Q: What is the target?

A: It is a DUF1919 domain-containing protein from Clostridium thermarum, or possibly one domain of it. The binder is a 126-residue nanobody. All structures and binding changes here come from computation, not measurement.

Q: Here are the sequences, numbered straight along each chain rather than by an antibody scheme.

Target: MMEEDRKKVLLNKDFTLISDDYWGGYIYKKFDLKYNSPFIWLIINPKDYLKLLKNLKFYLLENELVFLRIEELGFPIAVLGDILIYFKGYKSAEEADEKWRRRLKRINWDNLFVKMTVNDESEAAEFEKLEYKRKIAIRNNQAELDVVRWLNAG

Starting binder: QVQLQESGGGLVQAGGSLRLSCAASGGTSSIPFMAWFRQAPGKAREFAAGIYWSGKKTDYEDSVKGRFTISRDNAKNTMYLQMNSLKPEDTAVYYCAAFEYPDGGGGDGFPIEAYWGKGTQVTVSS

Predicted starting complex, target first:
Amino acid sequence: MMEEDRKKVLLNKDFTLISDDYWGGYIYKKFDLKYNSPFIWLIINPKDYLKLLKNLKFYLLENELVFLRIEELGFPIAVLGDILIYFKGYKSAEEADEKWRRRLKRINWDNLFVKMTVNDESEAAEFEKLEYKRKIAIRNNQAELDVVRWLNAG
Amino acid sequence: QVQLQESGGGLVQAGGSLRLSCAASGGTSSIPFMAWFRQAPGKAREFAAGIYWSGKKTDYEDSVKGRFTISRDNAKNTMYLQMNSLKPEDTAVYYCAAFEYPDGGGGDGFPIEAYWGKGTQVTVSS
């Protein structure tokens, strides 16, 4: 974090951050905030993530996680509808399910921020067409984002 | 790319039986986990039954235990779902799913991929 960013005050603390990877969890942790999102310490591939975002409430409110029993991978993997979610930050399906269900109830639907890691322009274009007011596409070679400014602008 | 083709759906009276088939092609010779999911009108897609490559380890959704039996024939790359004692509540589109290791370097944290068939309709009348 730039020295100037350390002086900025985060004003918007009641946000729900939808994230396709660990970036979302790091933001909450950086500011010592309660996880108001189920998208914490997990990853979702770009194709499935775009599908999820196109019908977010359906996937989250009308589906339940179904965990695959592929234990040789060392972390839980679940199906939600027709997408895969990789719970890489969890030691068991039971832990992942409990935290998903509990954090799902914390979603602030009126204060959503959406982040996607993009690796090709087709994915980026598809993401930009989605009707989320506060969204950002992050590329691997992208300069550091001013997160406080982004979250406060919403 | 795994391609999945379901068959065996149809109309049956309550108490009857159907056998669904799912033929897999285009993938590796050993698909670690295959499953049947189902989606009733106005409801979310839900797990029904799953089977590992060995054929010895299976998993069932509670409402179908004892009535449905999943099996696979690895020589034919085909999975089966024997559905007995069918109820109107079993009416749904049944989807075959295969979960396979990605070809050539899906190593960026996505160790498996899901492939889906187009589904086959099962309608159970009273």

Where does the binder sit?

A: It covers a largely hydrophobic surface that includes the target's strand residues Val66, Leu68, Val79, Leu84 and Tyr86, with the Ile43 to Pro46 stretch and the Arg69 to Leu73 stretch alongside. All three CDRs and part of the framework make contact. Each mutant is compared with the parent, the best design so far.

Q: Consider F99T in CDR3. Does it raise, lower or preserve binding?

A: It lowers predicted binding sharply. The binder's Phe99 rests on the target's Leu68, Val79 and Leu84. The mutant cannot be placed reliably, but a small, polar threonine probably leaves that greasy patch poorly covered.

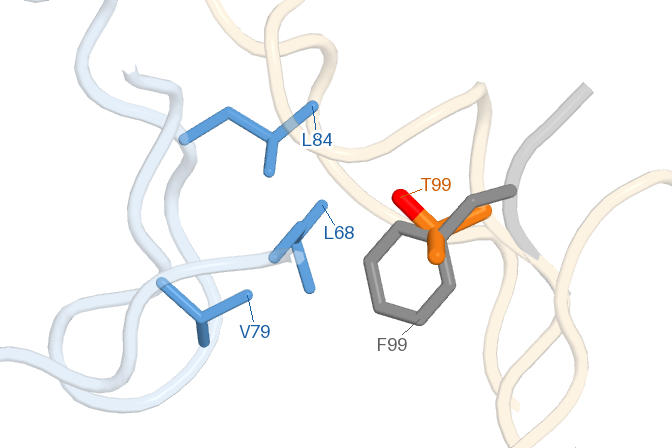
F99T laid onto the parent's pose beside Leu68, Val79 and Leu84, with the old side chain gray, the new one orange and target residues blue. Throughout, dashed lines are the polar contacts of just the one model drawn; some don't hold up in repeat predictions, and the text doesn't count them.

Q: What impact does P111L, also in CDR3, have on binding strength?

A: Predicted strength decreases. Pro111 lies against the target's Leu73, Phe75 and Tyr86, while leucine's position is uncertain. Proline restricts the backbone, so it may help shape the loop in a way leucine cannot.

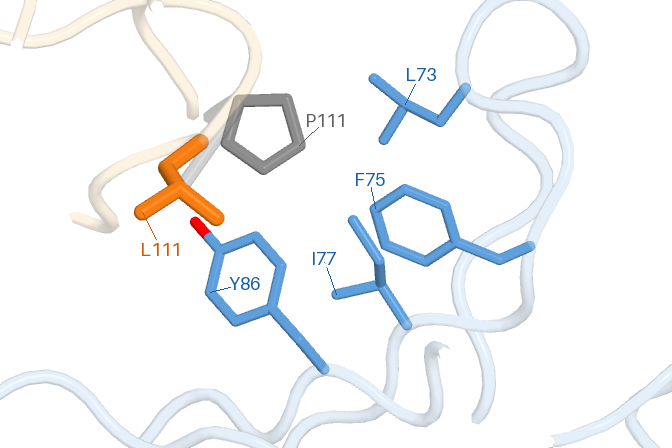
P111L near the target's Leu73, Phe75 and Tyr86.

Q: Does F99L improve complementarity at the interface?

A: No, modelled binding worsens, and no dependable pose emerges. Leucine is hydrophobic but lacks the broad ring that spans the target's Leu68, Val79 and Leu84, which suggests greasiness alone is insufficient.

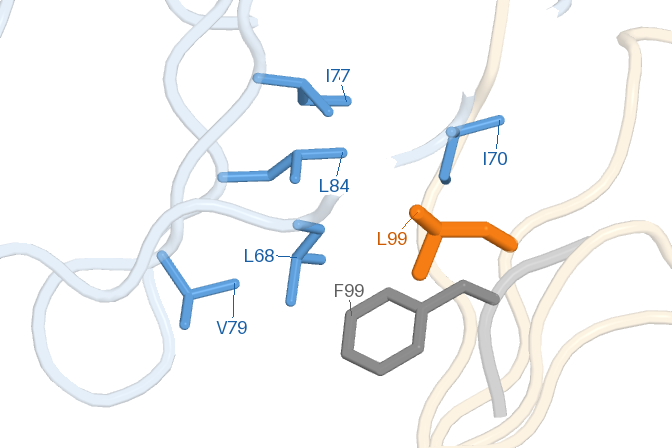
F99L among the target's Leu68, Val79 and Leu84.

Q: Take F110T in CDR3. Does binding rise, fall or hold?

A: It is predicted to fall. The binder's Phe110 touches the target's Ile43, Ile44, Asn45, Pro46 and Tyr86. The mutant's arrangement is unresolved, but threonine is probably too short to cover them all.

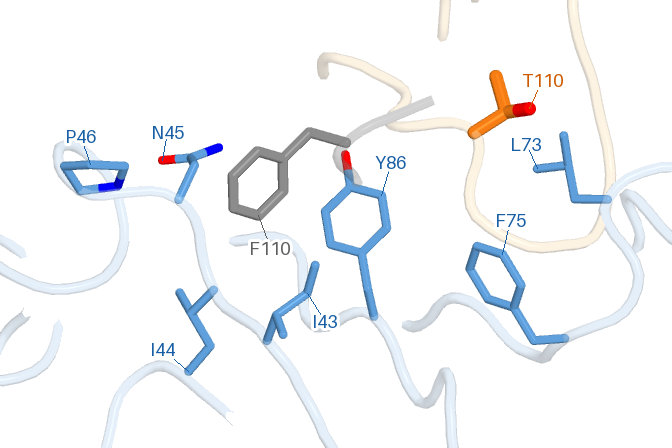
F110T laid onto the parent's pose, near the target's Ile43 to Pro46 and Tyr86.

Q: How does F33V+I112W affect binding strength?

A: Computed strength drops. In the parent, Phe33 of CDR1 touches the target's Ile70. Ile112 of CDR3 nestles against Ile70, Leu84 and Tyr86, and its backbone hydrogen-bonds to Tyr86. Valine might lose contact or tryptophan might crowd the site, but the pose is uncertain and neither mutation is tested alone.

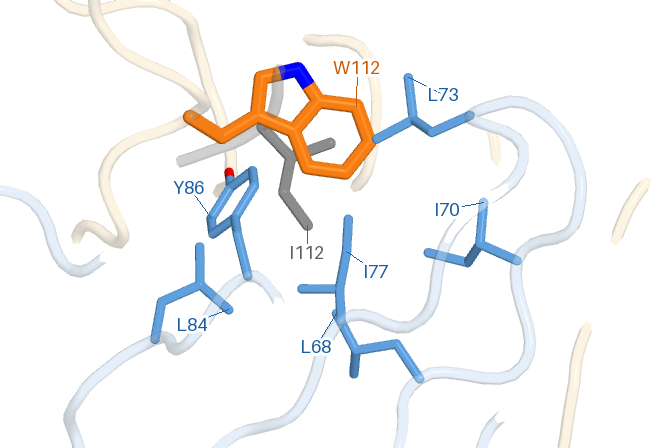
I112W near the target's Ile70, Leu84 and Tyr86.

Q: Does F99I give a better fit?

A: No, binding is expected to weaken, again without a trustworthy pose. Like leucine, isoleucine may be unable to reproduce the ring's flat contact with the target's Leu68, Val79 and Leu84.

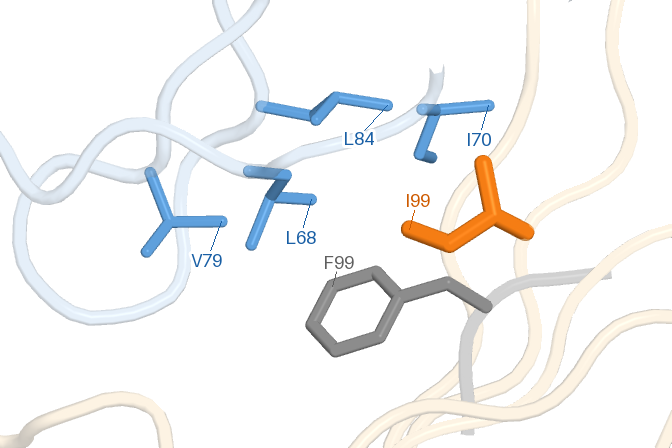
F99I beside the target's Leu68, Val79 and Leu84.

Q: Consider F110G. Which way does binding go?

A: Far down, in the prediction. Glycine has no side chain to offer the target's Ile43 to Pro46 stretch or Tyr86, and it may loosen CDR3 too. The mutant has no well-defined placement.

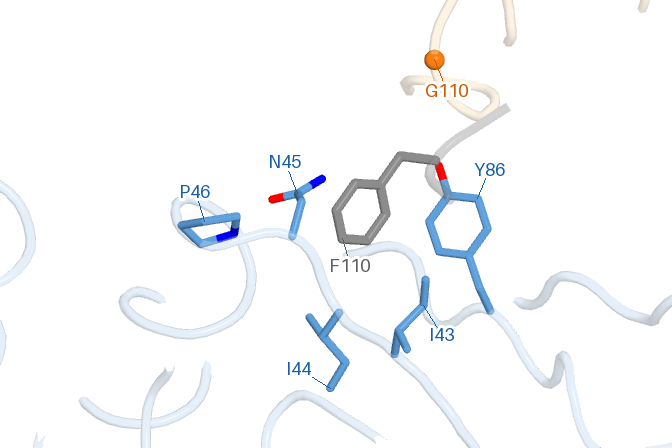
F110G laid onto the parent's pose, facing the target's Ile43 to Pro46 and Tyr86.

Q: What is the impact of K57Y+F110Y?

A: Predicted binding strength decreases. Lys57 in CDR2 has no consistent target contact in this parent. Tyrosine keeps the ring at 110 but adds a hydroxyl, which can be costly to bury. With the complex uncertain, either mutation could be responsible.

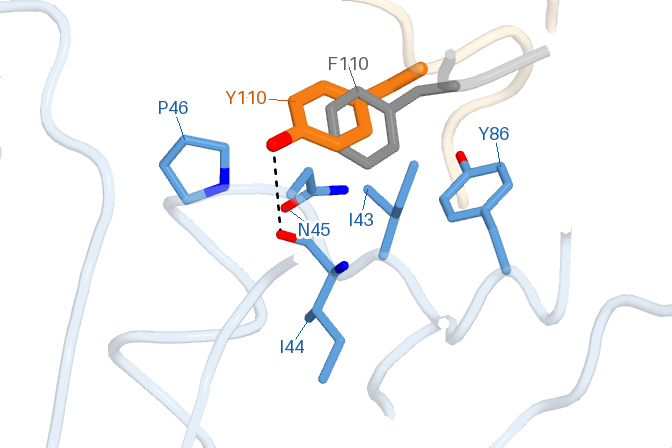
F110Y near the target's Ile43 to Pro46 and Tyr86.

Q: Does A114L in CDR3 improve complementarity?

A: Yes, predicted binding improves, and this mutant becomes the parent. Ala114 reaches only the target's Leu84, whereas leucine touches Val79 as well. The longer side chain plausibly fills spare room over the hydrophobic strands, although the binder's Phe99 gives up its Leu84 contact.

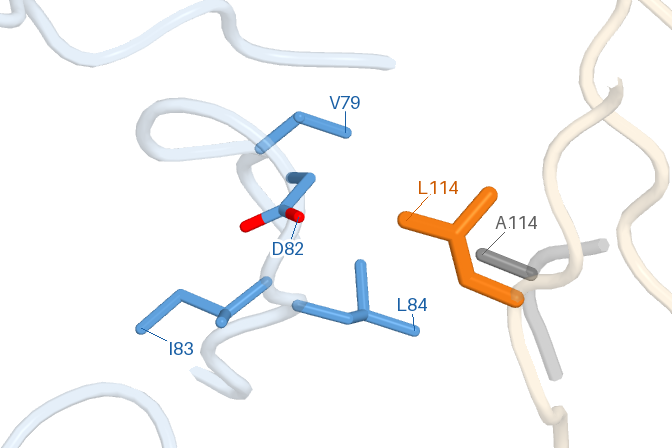
A114L against the target's Val79 and Leu84.

Q: Take G109L in CDR3. Does it raise, lower or preserve binding?

A: It raises modelled binding and is carried forward. Gly109 only grazes the target's Lys88, while Leu109 hydrogen-bonds to it through the backbone. The binder's Phe33 gains contact with Leu68 and Ile112 with Ile77, though Trp116 loses Val79. Since leucine's side chain does not form the new bond, it may help by steadying a glycine-rich loop.

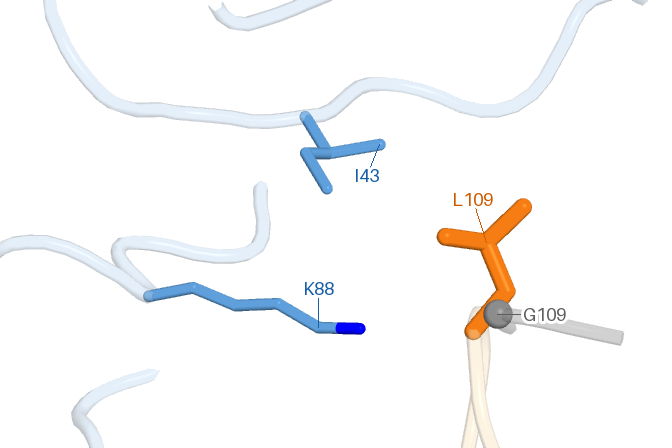
G109L near the target's Ile43 and Lys88.

Q: What does F33R do to binding strength?

A: Computed strength falls steeply. Arginine trades the ring's contact with the target's Leu68 for a hydrogen bond to the Arg69 backbone. The binder's Ile112 picks up Leu84, while Pro111 loses Phe75. One hydrogen bond seems poor compensation for putting a charge beside a hydrophobic patch.

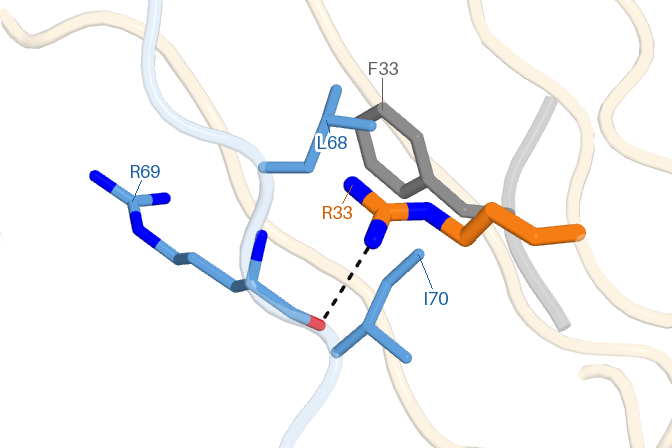
F33R beside the target's Leu68, Arg69 and Ile70.

Q: Does F110T improve the fit in the current parent?

A: No, predicted binding is much worse. Threonine still touches the target's Ile43, Asn45 and Tyr86 but misses Ile44, and the binder's Pro111 loses Leu73 and Phe75. Contacts gained elsewhere, including Leu109 with the target's Ile43, apparently cannot replace the ring.

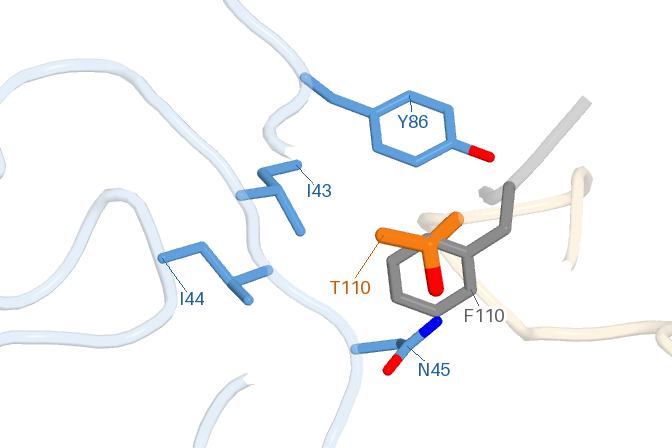
F110T near the target's Ile43, Ile44, Asn45 and Tyr86.

Q: Consider F99W. Does binding rise, fall or hold?

A: It is predicted to fall a long way. Phe99 sits on the target's Leu68 and Val79, and the tryptophan mutant finds no reliable pose. Smaller residues also fare worse here, so the space seems closely matched to phenylalanine.

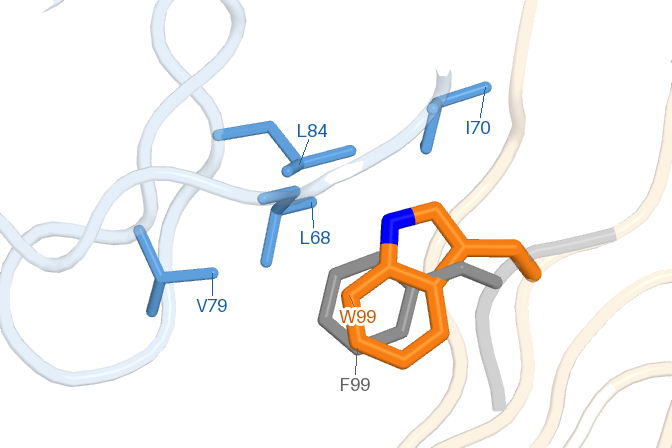
F99W near the target's Leu68, Val79 and Leu84.

Q: What is the impact of P32Y+Y52R, in CDR1 and CDR2?

A: Predicted binding strength increases, making this the new parent. Pro32 has no stable contact, but Tyr32 lies against the target's Ile70 and Glu72 and hydrogen-bonds to Glu72 and the Glu71 backbone. Position 52 exchanges tyrosine's packing and backbone hydrogen bond at Arg69 for a salt bridge with Glu72. Both new residues suit this acidic edge, though their contributions cannot be separated.

Elsewhere, the binder's Tyr101 gains Ile70 and Glu72, and Phe37 gains Val66. Its Asp59 loses a salt bridge with Arg69, Leu109 its bond to Lys88, and Pro111 its contact with Leu73.

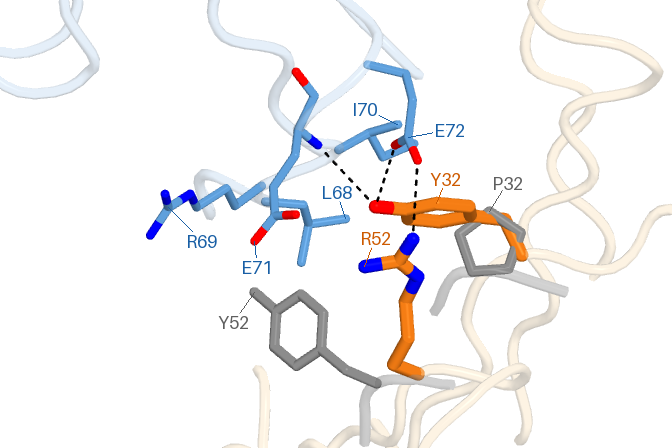
P32Y+Y52R along the target's Arg69, Ile70, Glu71 and Glu72.

Q: Does F110A improve complementarity?

A: No, modelled binding worsens greatly. Alanine keeps none of the ring's contacts with the target's Ile43, Ile44, Asn45 and Tyr86. The binder's Tyr32 also loses its hold on Glu71 and Glu72, suggesting a wider shift. Salt bridges from the binder's Asp59 to Arg69 and Glu113 to Lys47 do not make up the loss.

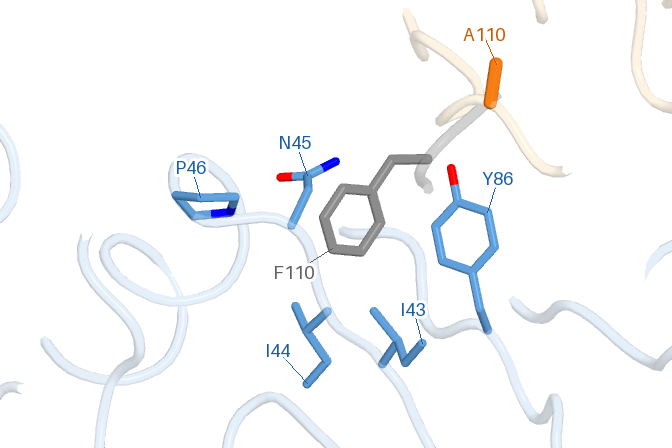
F110A facing the target's Ile43, Ile44, Asn45 and Tyr86.

Q: Take L109Q. Does it raise, lower or preserve binding?

A: It lowers predicted binding. Leu109 now just brushes the target's Ile43, and glutamine makes fuller contact with it, so local packing does not explain the result. The binder's Tyr32 does lose its hydrogen bond to the Glu71 backbone, and a polar amide may be a poor neighbor for isoleucine.

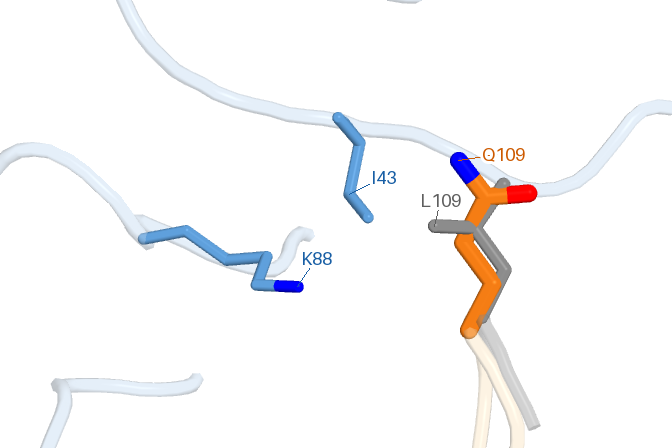
L109Q near the target's Ile43 and Lys88.

Q: How does Y101M+P111R in CDR3 affect binding strength?

A: Computed strength decreases sharply. Tyr101 covers the target's Ile70, Glu72 and Leu73, while methionine scarcely reaches Leu73. Pro111 rests on Tyr86, while arginine only skims it and Asn45. Despite some gains elsewhere, the binder's Phe110 loses Ile44, Phe37 loses Val66, and Tyr32 loses its bond to Glu71. Both positions pack less well, so neither can take the blame alone.

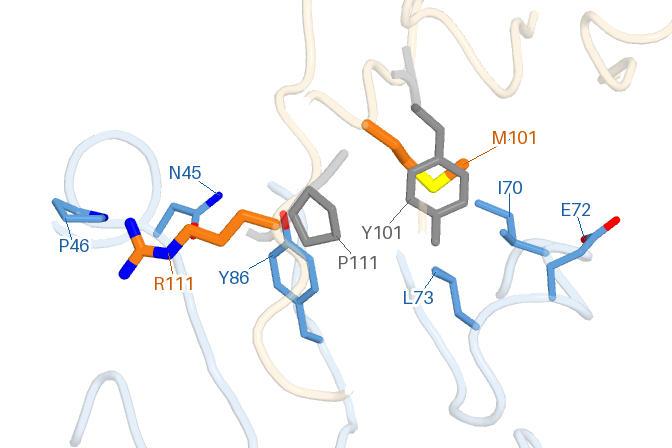
Y101M+P111R near the target's Asn45, Ile70, Glu72, Leu73 and Tyr86.

Q: Which design comes out best?

A: It is P32Y+Y52R+G109L+A114L, which has a confidently modelled interface and far better predicted binding than the starting binder.

Final binder: QVQLQESGGGLVQAGGSLRLSCAASGGTSSIYFMAWFRQAPGKAREFAAGIRWSGKKTDYEDSVKGRFTISRDNAKNTMYLQMNSLKPEDTAVYYCAAFEYPDGGGGDLFPIELYWGKGTQVTVSS

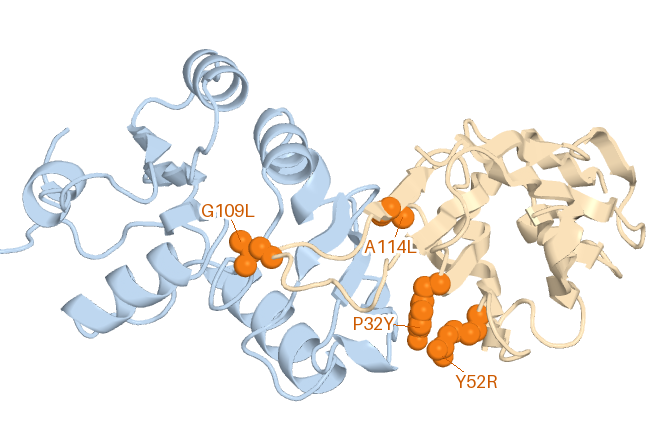
The final complex, with the target pale blue, the binder pale orange and the side chains that differ from the start as orange spheres.

Q: What does this target want from a binder?

A: The predictions favor a hydrophobic core with polar partners at its acidic edge. Phenylalanine suits binder position 99, over the target's Leu68 and Val79, and position 110, against Ile43 to Asn45 and Tyr86. Pro111 and Ile112 also meet Tyr86, the latter with a backbone hydrogen bond. Framework residues Phe37, Phe47 and Trp116 extend the cover across the target's Val66, Leu68 and Val79.

At the edge, the favored design brings Tyr32, Arg52 and Tyr101 to the target's Glu72, and Lys57 to Glu71. Leucine is preferred at 109 and 114, although neither keeps a firm target contact in the final model.

The predictions argue against shrinking either CDR3 phenylalanine, enlarging 99 to tryptophan, replacing Pro111 with leucine, or putting arginine at 33 or glutamine at 109. Added hydrogen bonds and salt bridges do not appear to repay lost aromatic packing in the core.